# Recognising a charged helix and an acidic tail

A surface crowded with charges of both signs is a difficult thing to recognise. Each charged group is already well served by water, and a side chain that complements one neighbour may repel the next. The target here, a helix-turn-helix domain-containing protein from the Bacillus cereus group, poses this problem with a mixed-charge helical face beside a tail rich in glutamate and aspartate.

Target sequence: MSKPVIKLRKVRIEKGFSQNELAKQAEVSQSHISEIESGIKNVGVEVLIKLATVLGVQITDLIGEEEEEEKDDLAE

The starting antibody Fv: VH: QVQLQESGPGLVAPSQSLSITCTVSGFSLTNKSINWVRQPPGKGLEWLGMISKDGFEGYNSALKSRLSISKDNSKSQVFLKMNSLHTDDTARYYCARFGFYGIGYWGQGTTLTVSS VL: DIVLTQSPASLSASVGETVTITCRASGNIDDALAWYQQKQGKSPQLLVYYASNLADGVPSRFSGSGSGTQYSLKINSLQPDDFGSYYCQHDLDLPFTFGGGTKLEIK

Folding the sequences together gives this model.
Amino acid sequence: MSKPVIKLRKVRIEKGFSQNELAKQAEVSQSHISEIESGIKNVGVEVLIKLATVLGVQITDLIGEEEEEEKDDLAE
Amino acid sequence: QVQLQESGPGLVAPSQSLSITCTVSGFSLTNKSINWVRQPPGKGLEWLGMISKDGFEGYNSALKSRLSISKDNSKSQVFLKMNSLHTDDTARYYCARFGFYGIGYWGQGTTLTVSS
Amino acid sequence: DIVLTQSPASLSASVGETVTITCRASGNIDDALAWYQQKQGKSPQLLVYYASNLADGVPSRFSGSGSGTQYSLKINSLQPDDFGSYYCQHDLDLPFTFGGGTKLEIK
């Protein structure tokens, strides 16, 4: 079962970035952002650091399971 | 237990401003983003904008010069303001919670009529 | 901005029929598409998220499919309660535009 990439997409949108803006600032291709958000590719640690730095978050904010997000929604 | 409820003026004259309040309960505005959506009578849904849990604001491109969204986390309230009203702004206005599942919780909406 | 084009704009069908509604995006939206149902006089309700996942409580006769720029909502064995309006919406990037809607009416 592929990981959903909702965490990156959700965090990116909450921080006010389009895919293109994030790609440009993190020096990652926009197609690579698209693939990560779609769950097509695993993400290397170097890329995670770049993304987290630009977004102003911790790497742990970008990595997670769909179960954790659903659990938070249900608890509320 | 999650609830959103809109309240607004009902009737407003053209060229004036609208202010609608969304009061939420059952969750914290520090944890969830809120969207605004409107629907003119007999027509489709139109996304107006959002305010994220972190306070980022995004707006409908065609309307952004007339819109502002703000919130007060401590009062559990989100505010939609629209300036320079036209009769075409007559619609039902919804606030809704954006989350992992998309927009899963909607208020009942409040009707705005813009008429002389 | 990503524009979503729904078709058909209106559709008449009988109870028991199967219908398909389509949503075409002006650019790749990477399955970031939701479907909403709105019964007359009610608020919209989420049916499908991420193109193909049913929201809680949605009957299995509903199914979403598609990828890239082409997406569909299929309703098997229509029930009286299924008549109303259907909207797609993307959440890839702001703005989160809706499709124009499809009104599903009883024949």

Structures and changes in binding all come from a computer model's assessment of predicted interfaces, not from measurement. Numbering is sequential along each chain. Antibody residues are marked VH or VL, and unmarked residues belong to the target. Each trial is compared with the working design, the best so far.

## VH and the acidic tail

Trial 1 swaps VH Tyr101 to Lys in CDR-H3, for a large predicted gain. The tyrosine packs against Glu70, whereas the lysine only grazes Glu66 and Glu69. Elsewhere, VH Val2 reaches Asp73, VH Lys32 loses its salt bridge to that residue, and VL Asp30 gains a backbone hydrogen bond to Arg9. The lysine's own contacts hardly explain the gain, though general attraction to the acidic tail may. The swap is kept.

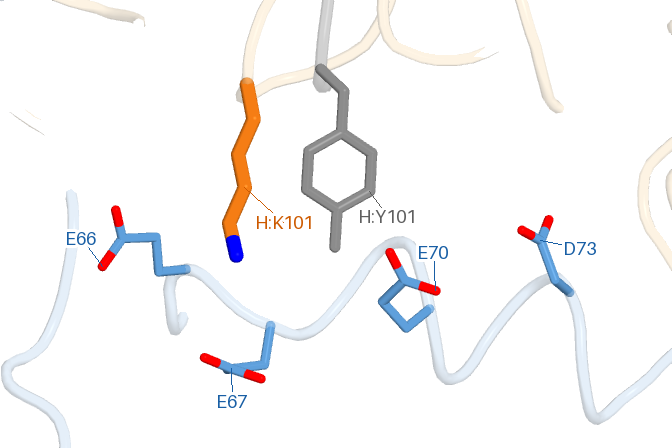
VH Tyr101 to Lys beside Glu66, Glu67, Glu70 and Asp73, with the old side chain gray, the new one orange and target residues blue. Dashes in these pictures mark polar contacts in a single prediction; the discussion ignores those that don't recur across predictions.

In trial 2, VH Lys32 to Tyr in CDR-H1 comes out behind in the prediction. The lysine's salt bridge, now with Asp72, gives way to packing on Glu69, and VH Val2 leaves Asp73. A neutral ring probably cannot make up for the lost ion pair, and the lysine stays.

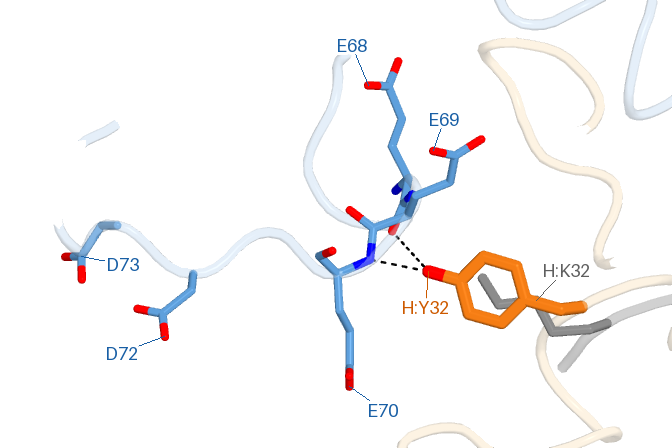
VH Lys32 to Tyr near Glu69, Asp72 and Asp73.

## CDR-H3 between helix and tail

Trial 3 combines VH Phe98 to Tyr, VH Phe100 to Asp and VL Asp30 to Gly, and the predicted effect is positive. VH Phe100 lies against Val5, Lys7 and Glu66; the aspartate instead forms salt bridges with Lys7 and Lys10, despite the like charge of nearby Glu67. VH residue 98 goes from packing on Ile13 to brushing Lys10, Ile13 and Glu14. In CDR-L1, the glycine gives up hydrogen bonds to Arg9 and Ser34, while neighbouring VL Asp31 pairs with Arg9. VH Arg97 also pairs with Glu69. Better charge matching is a plausible cause, but no swap is isolated. All three enter the working design.

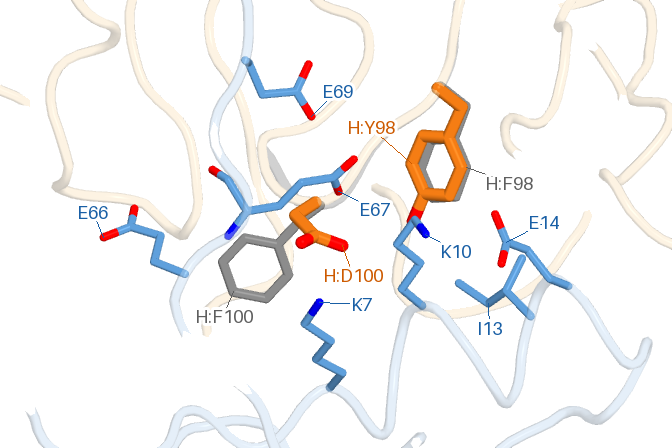
VH Phe100 to Asp and VH Phe98 to Tyr among Lys7, Lys10, Ile13, Glu14 and Glu67.

Trial 4 brings together VH Lys32 to Tyr, VH Lys101 to Arg and VH Gly104 to His, with little predicted change. The arginine turns a glancing contact with Glu66 into a salt bridge, the histidine just reaches Glu70, and VH residue 32 skims Glu69 as before. VH Lys53 comes close to the similarly charged Lys10, which may offset the new pair. None is adopted.

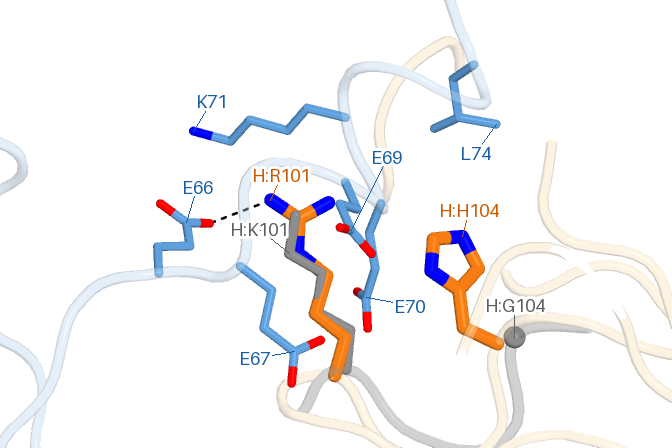
VH Lys101 to Arg and VH Gly104 to His near Glu66, Glu69 and Glu70.

In trial 5, VH Asp100 to Asn, VL Asp31 to Glu and VL Leu92 to Ile are together expected to hurt. Asparagine keeps the aspartate's shape but cannot form its salt bridges to Lys7 and Lys10. The longer glutamate loses Arg9 and Ser38, although VL Asp91 takes over the pairing with Arg9. Isoleucine preserves the leucine's backbone hydrogen bond to Arg12 and packing on Gln19. The first two swaps are thus the likelier causes, and the set is dropped.

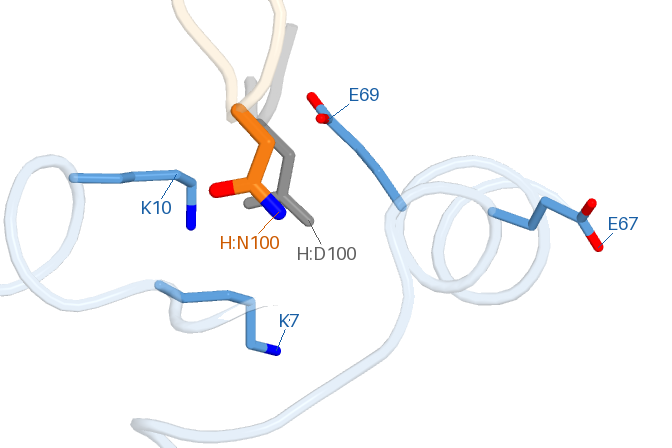
VH Asp100 to Asn beside Lys7, Lys10, Glu67 and Glu69.

Trial 6 tests VH Asp54 to Ile, VH Asp100 to Trp and VL Leu92 to Thr, and the result is a large predicted loss. In CDR-H2, isoleucine replaces a salt bridge to Lys15 with packing on Glu14 and Lys15. Tryptophan rests on Val5 rather than pairing with Lys7 and Lys10, and threonine keeps the backbone bond to Arg12 but loses Gln19. VL Asp31 also loses its pairing with Arg9. Weakening several regions at once may be the cost, and the swaps are discarded.

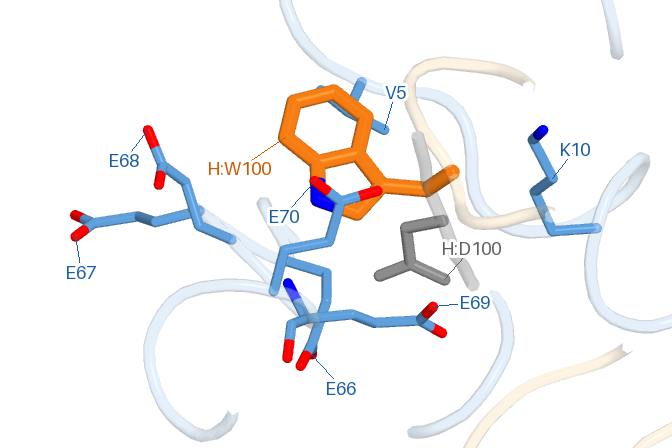
VH Asp100 to Trp near Val5, Lys10, Glu66 and Glu69.

With VH Asp54 to Tyr, VH Gly99 to Tyr and VH Asp100 to Trp, trial 7 comes out about level in the prediction. The salt bridges to Lys7, Lys10, Lys15 and Arg9 disappear again. VH Tyr54 packs on Glu14 and Lys15, while VH Tyr99, like the glycine, makes only light contact. This time the tryptophan reaches Glu66 and Glu69 as well as Val5, and VH Lys32 pairs with Glu69 and Asp73 as VH Arg97 lets go. These contacts may compensate, so neither VH aspartate appears indispensable. The working design stands.

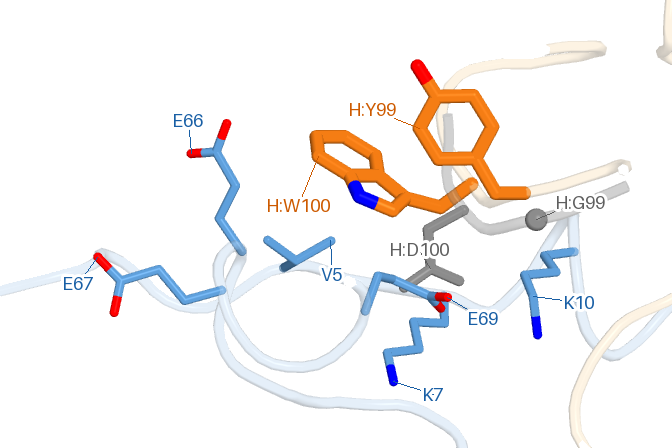
VH Asp100 to Trp and VH Gly99 to Tyr near Val5, Lys7, Lys10, Glu66 and Glu69.

## The Ile13 patch and CDR-H1

Trial 8 swaps VH Lys53 to Ser, VL Tyr49 to Phe and VL Phe96 to Tyr, and falls far behind in the prediction. Beforehand, VH Lys53 packs on Glu14, VL Phe96 packs on Ile13, and the framework residue VL Tyr49 has no consistent contact. The variant cannot be placed reliably on the target, so its contacts offer no explanation. A hydroxyl beside nonpolar Ile13 could be costly, as could losing the lysine beside Glu14. All three are set aside.

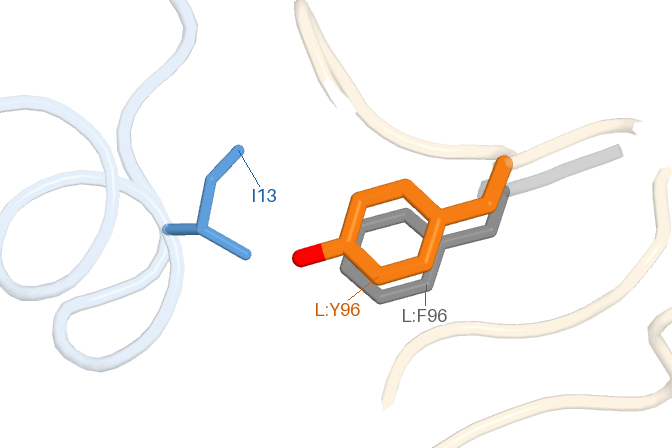
VL Phe96 to Tyr beside Ile13.

Trial 9 returns to VH Lys32 to Tyr alone, and the predicted effect is roughly neutral. In this working design the lysine only brushes Glu69. The tyrosine makes no lasting contact, and VH Arg97 loses its bridge to Glu69. Unlike in trial 2, the lysine has no salt bridge of its own to surrender, which may explain the difference. It is retained.

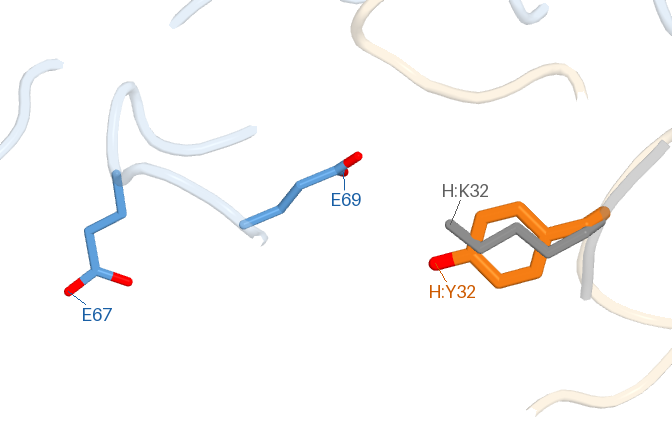
VH Lys32 to Tyr near Glu67 and Glu69.

## VL against Arg9 and Arg12

In trial 10, VH Gly104 to His, VL Asp31 to Asn and VL Leu92 to Lys come out ahead in the prediction. Where glycine made no steady contact, histidine hydrogen-bonds to Glu69, which loses its bridge to VH Arg97. Asparagine exchanges the salt bridge to Arg9 for a hydrogen bond and adds a backbone bond to Ser38. Lysine keeps the leucine's contacts with Arg12 and Gln19, and VH Tyr98 settles against Lys10. The new hydrogen bonds may contribute, but the histidine was also part of the level trial 4, and credit cannot be divided. All three are carried forward.

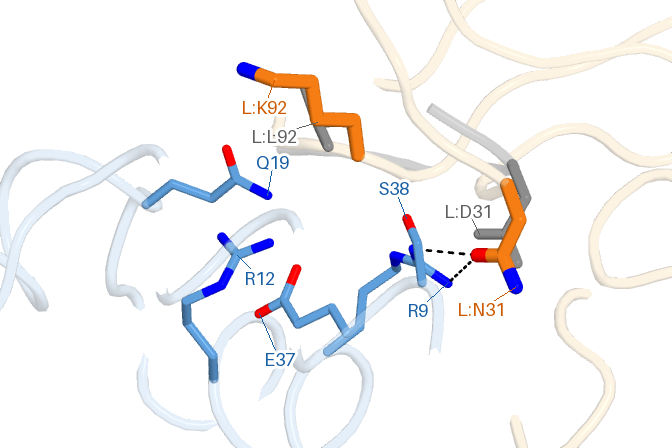
VL Leu92 to Lys and VL Asp31 to Asn near Arg9, Arg12, Gln19 and Ser38.

Trial 11, with VL Asn31 to Asp, VL Lys92 to Tyr and VL Asp93 to Ser, is expected to hurt badly. In CDR-L3, VL Asp93 forms a salt bridge with Arg12, packs on Ser18 and hydrogen-bonds to the backbone of Gln19; serine merely grazes Ile13. The restored VL Asp31 holds neither Arg9 nor Ser38. Tyrosine keeps the lysine's contacts and adds a hydrogen bond to Gln19, which suggests that the damage lies with the other swaps. None is kept.

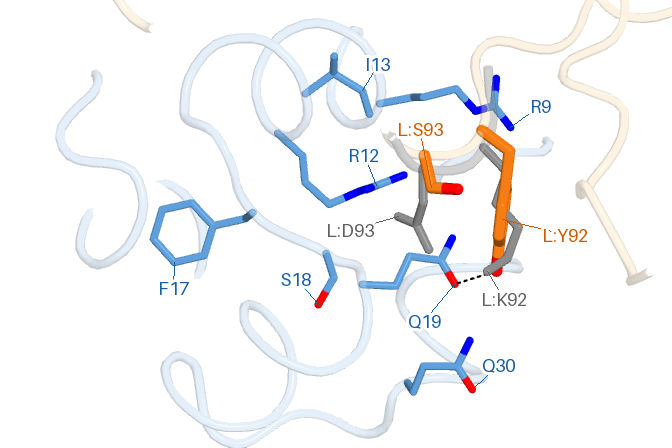
VL Lys92 to Tyr and VL Asp93 to Ser near Arg12, Ile13, Ser18 and Gln19.

## The helix face and its borders

A large predicted loss follows VH Ser33 to Arg in trial 12. The CDR-H1 serine hydrogen-bonds to Glu14, while arginine forms a salt bridge there and packs on Ile13. However, the binding pose shifts, and packing is lost between VH Met50 and Ile13, VH Tyr98 and Lys10, and VH Asp100 and Lys7. The charge is complementary, but the side chain is probably too long. Serine remains.

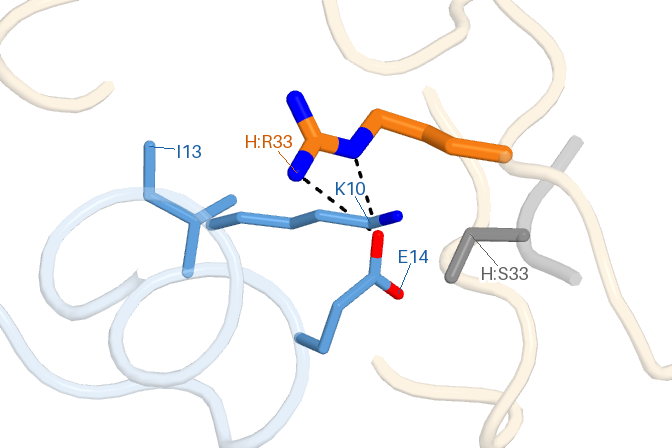
VH Ser33 to Arg beside Lys10, Ile13 and Glu14.

Trial 13 makes VL Asn31 to His, VL Ala32 to Ser and VL Leu94 to Tyr, and the predicted effect is strongly negative. Histidine leaves Arg9 for Ser38 and Ile40. Serine adds a hydrogen bond to the alanine's packing on Arg9, and tyrosine adds one to the backbone of Ile13, against which the leucine packed. Yet the same VH packing contacts vanish as in trial 12. The larger VL residues may displace VH from the helix, and the swaps are rejected.

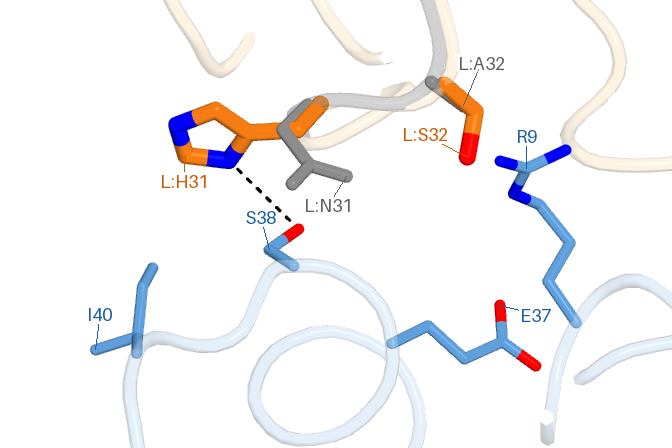
VL Asn31 to His and VL Ala32 to Ser near Arg9, Ser38 and Ile40.

On its own, VL Asp93 to Tyr in trial 14 comes out far behind in the prediction. No dependable pose emerges, so the ring's contacts are unknown. Together with trial 11, this suggests that a compact carboxylate, able to engage both Arg12 and the Gln19 backbone, is hard to replace. The aspartate stays.

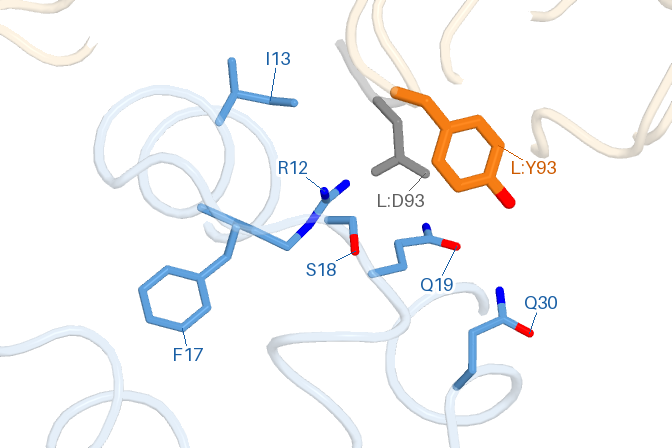
VL Asp93 to Tyr, laid onto the earlier design's pose, near Arg12, Ser18 and Gln19.

Trial 15 joins VH Ser33 to Ile, VH Phe56 to Tyr and VH Lys101 to Arg, for a predicted loss. Isoleucine packs on Glu14 but lacks the serine's hydrogen bond. Tyrosine lies on Gly16 as phenylalanine did, and arginine bridges to Glu66 where lysine bridged to Glu69. VH Asp100 loses its packing on Lys7 and Lys10. Since the arginine featured in level trial 4, the isoleucine is a reasonable but unproven suspect. The working design is unchanged.

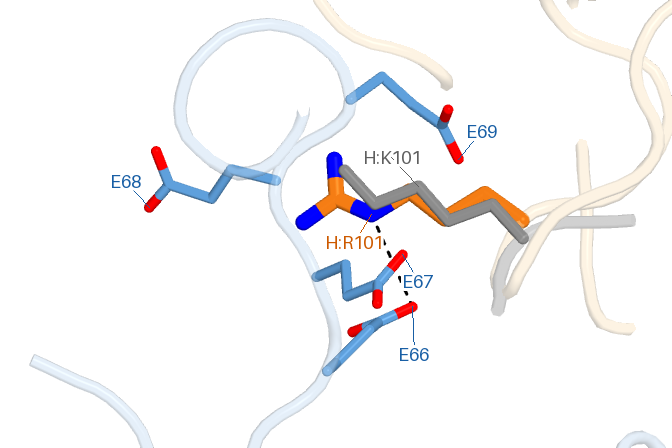
VH Lys101 to Arg beside Glu66, Glu67, Glu68 and Glu69.

## The whole interface

The best design is that of trial 10, far ahead of the start in the prediction and with a confidently modelled interface. It carries VH Tyr98, Asp100, Lys101 and His104, and VL Gly30, Asn31 and Lys92.

Its sequences: VH: QVQLQESGPGLVAPSQSLSITCTVSGFSLTNKSINWVRQPPGKGLEWLGMISKDGFEGYNSALKSRLSISKDNSKSQVFLKMNSLHTDDTARYYCARYGDKGIHYWGQGTTLTVSS VL: DIVLTQSPASLSASVGETVTITCRASGNIGNALAWYQQKQGKSPQLLVYYASNLADGVPSRFSGSGSGTQYSLKINSLQPDDFGSYYCQHDKDLPFTFGGGTKLEIK

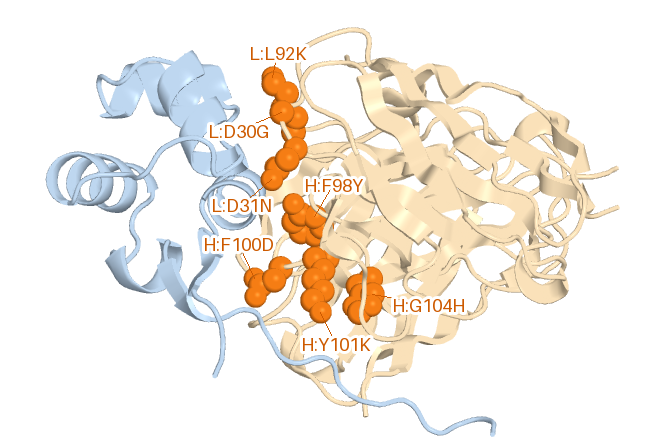
The final complex, with the target pale blue, the binder pale orange and side chains that differ from the start as orange spheres.

The predictions favor charge matched region by region. Toward the acidic tail, they favor lysine at VH 101, with VH Lys32 and His104 alongside. Toward the basic residues, they favor aspartate at VL 93 for Arg12. Aspartates at VH 100 and VH 54 suit Lys7, Lys10 and Lys15, although aromatic replacements break even in one combination.

Around the helix, the favored design keeps VH Met50, VL Leu94 and VL Phe96 on Ile13, a small hydrogen-bonding serine at VH 33 for Glu14, and asparagine at VL 31 for Arg9 and Ser38. The predictions argue against bulk at VH 33 and removal of the VL 93 carboxylate, and more tentatively against polar rings beside Ile13. They do not reward a new salt bridge or hydrogen bond that comes at the expense of the surrounding fit.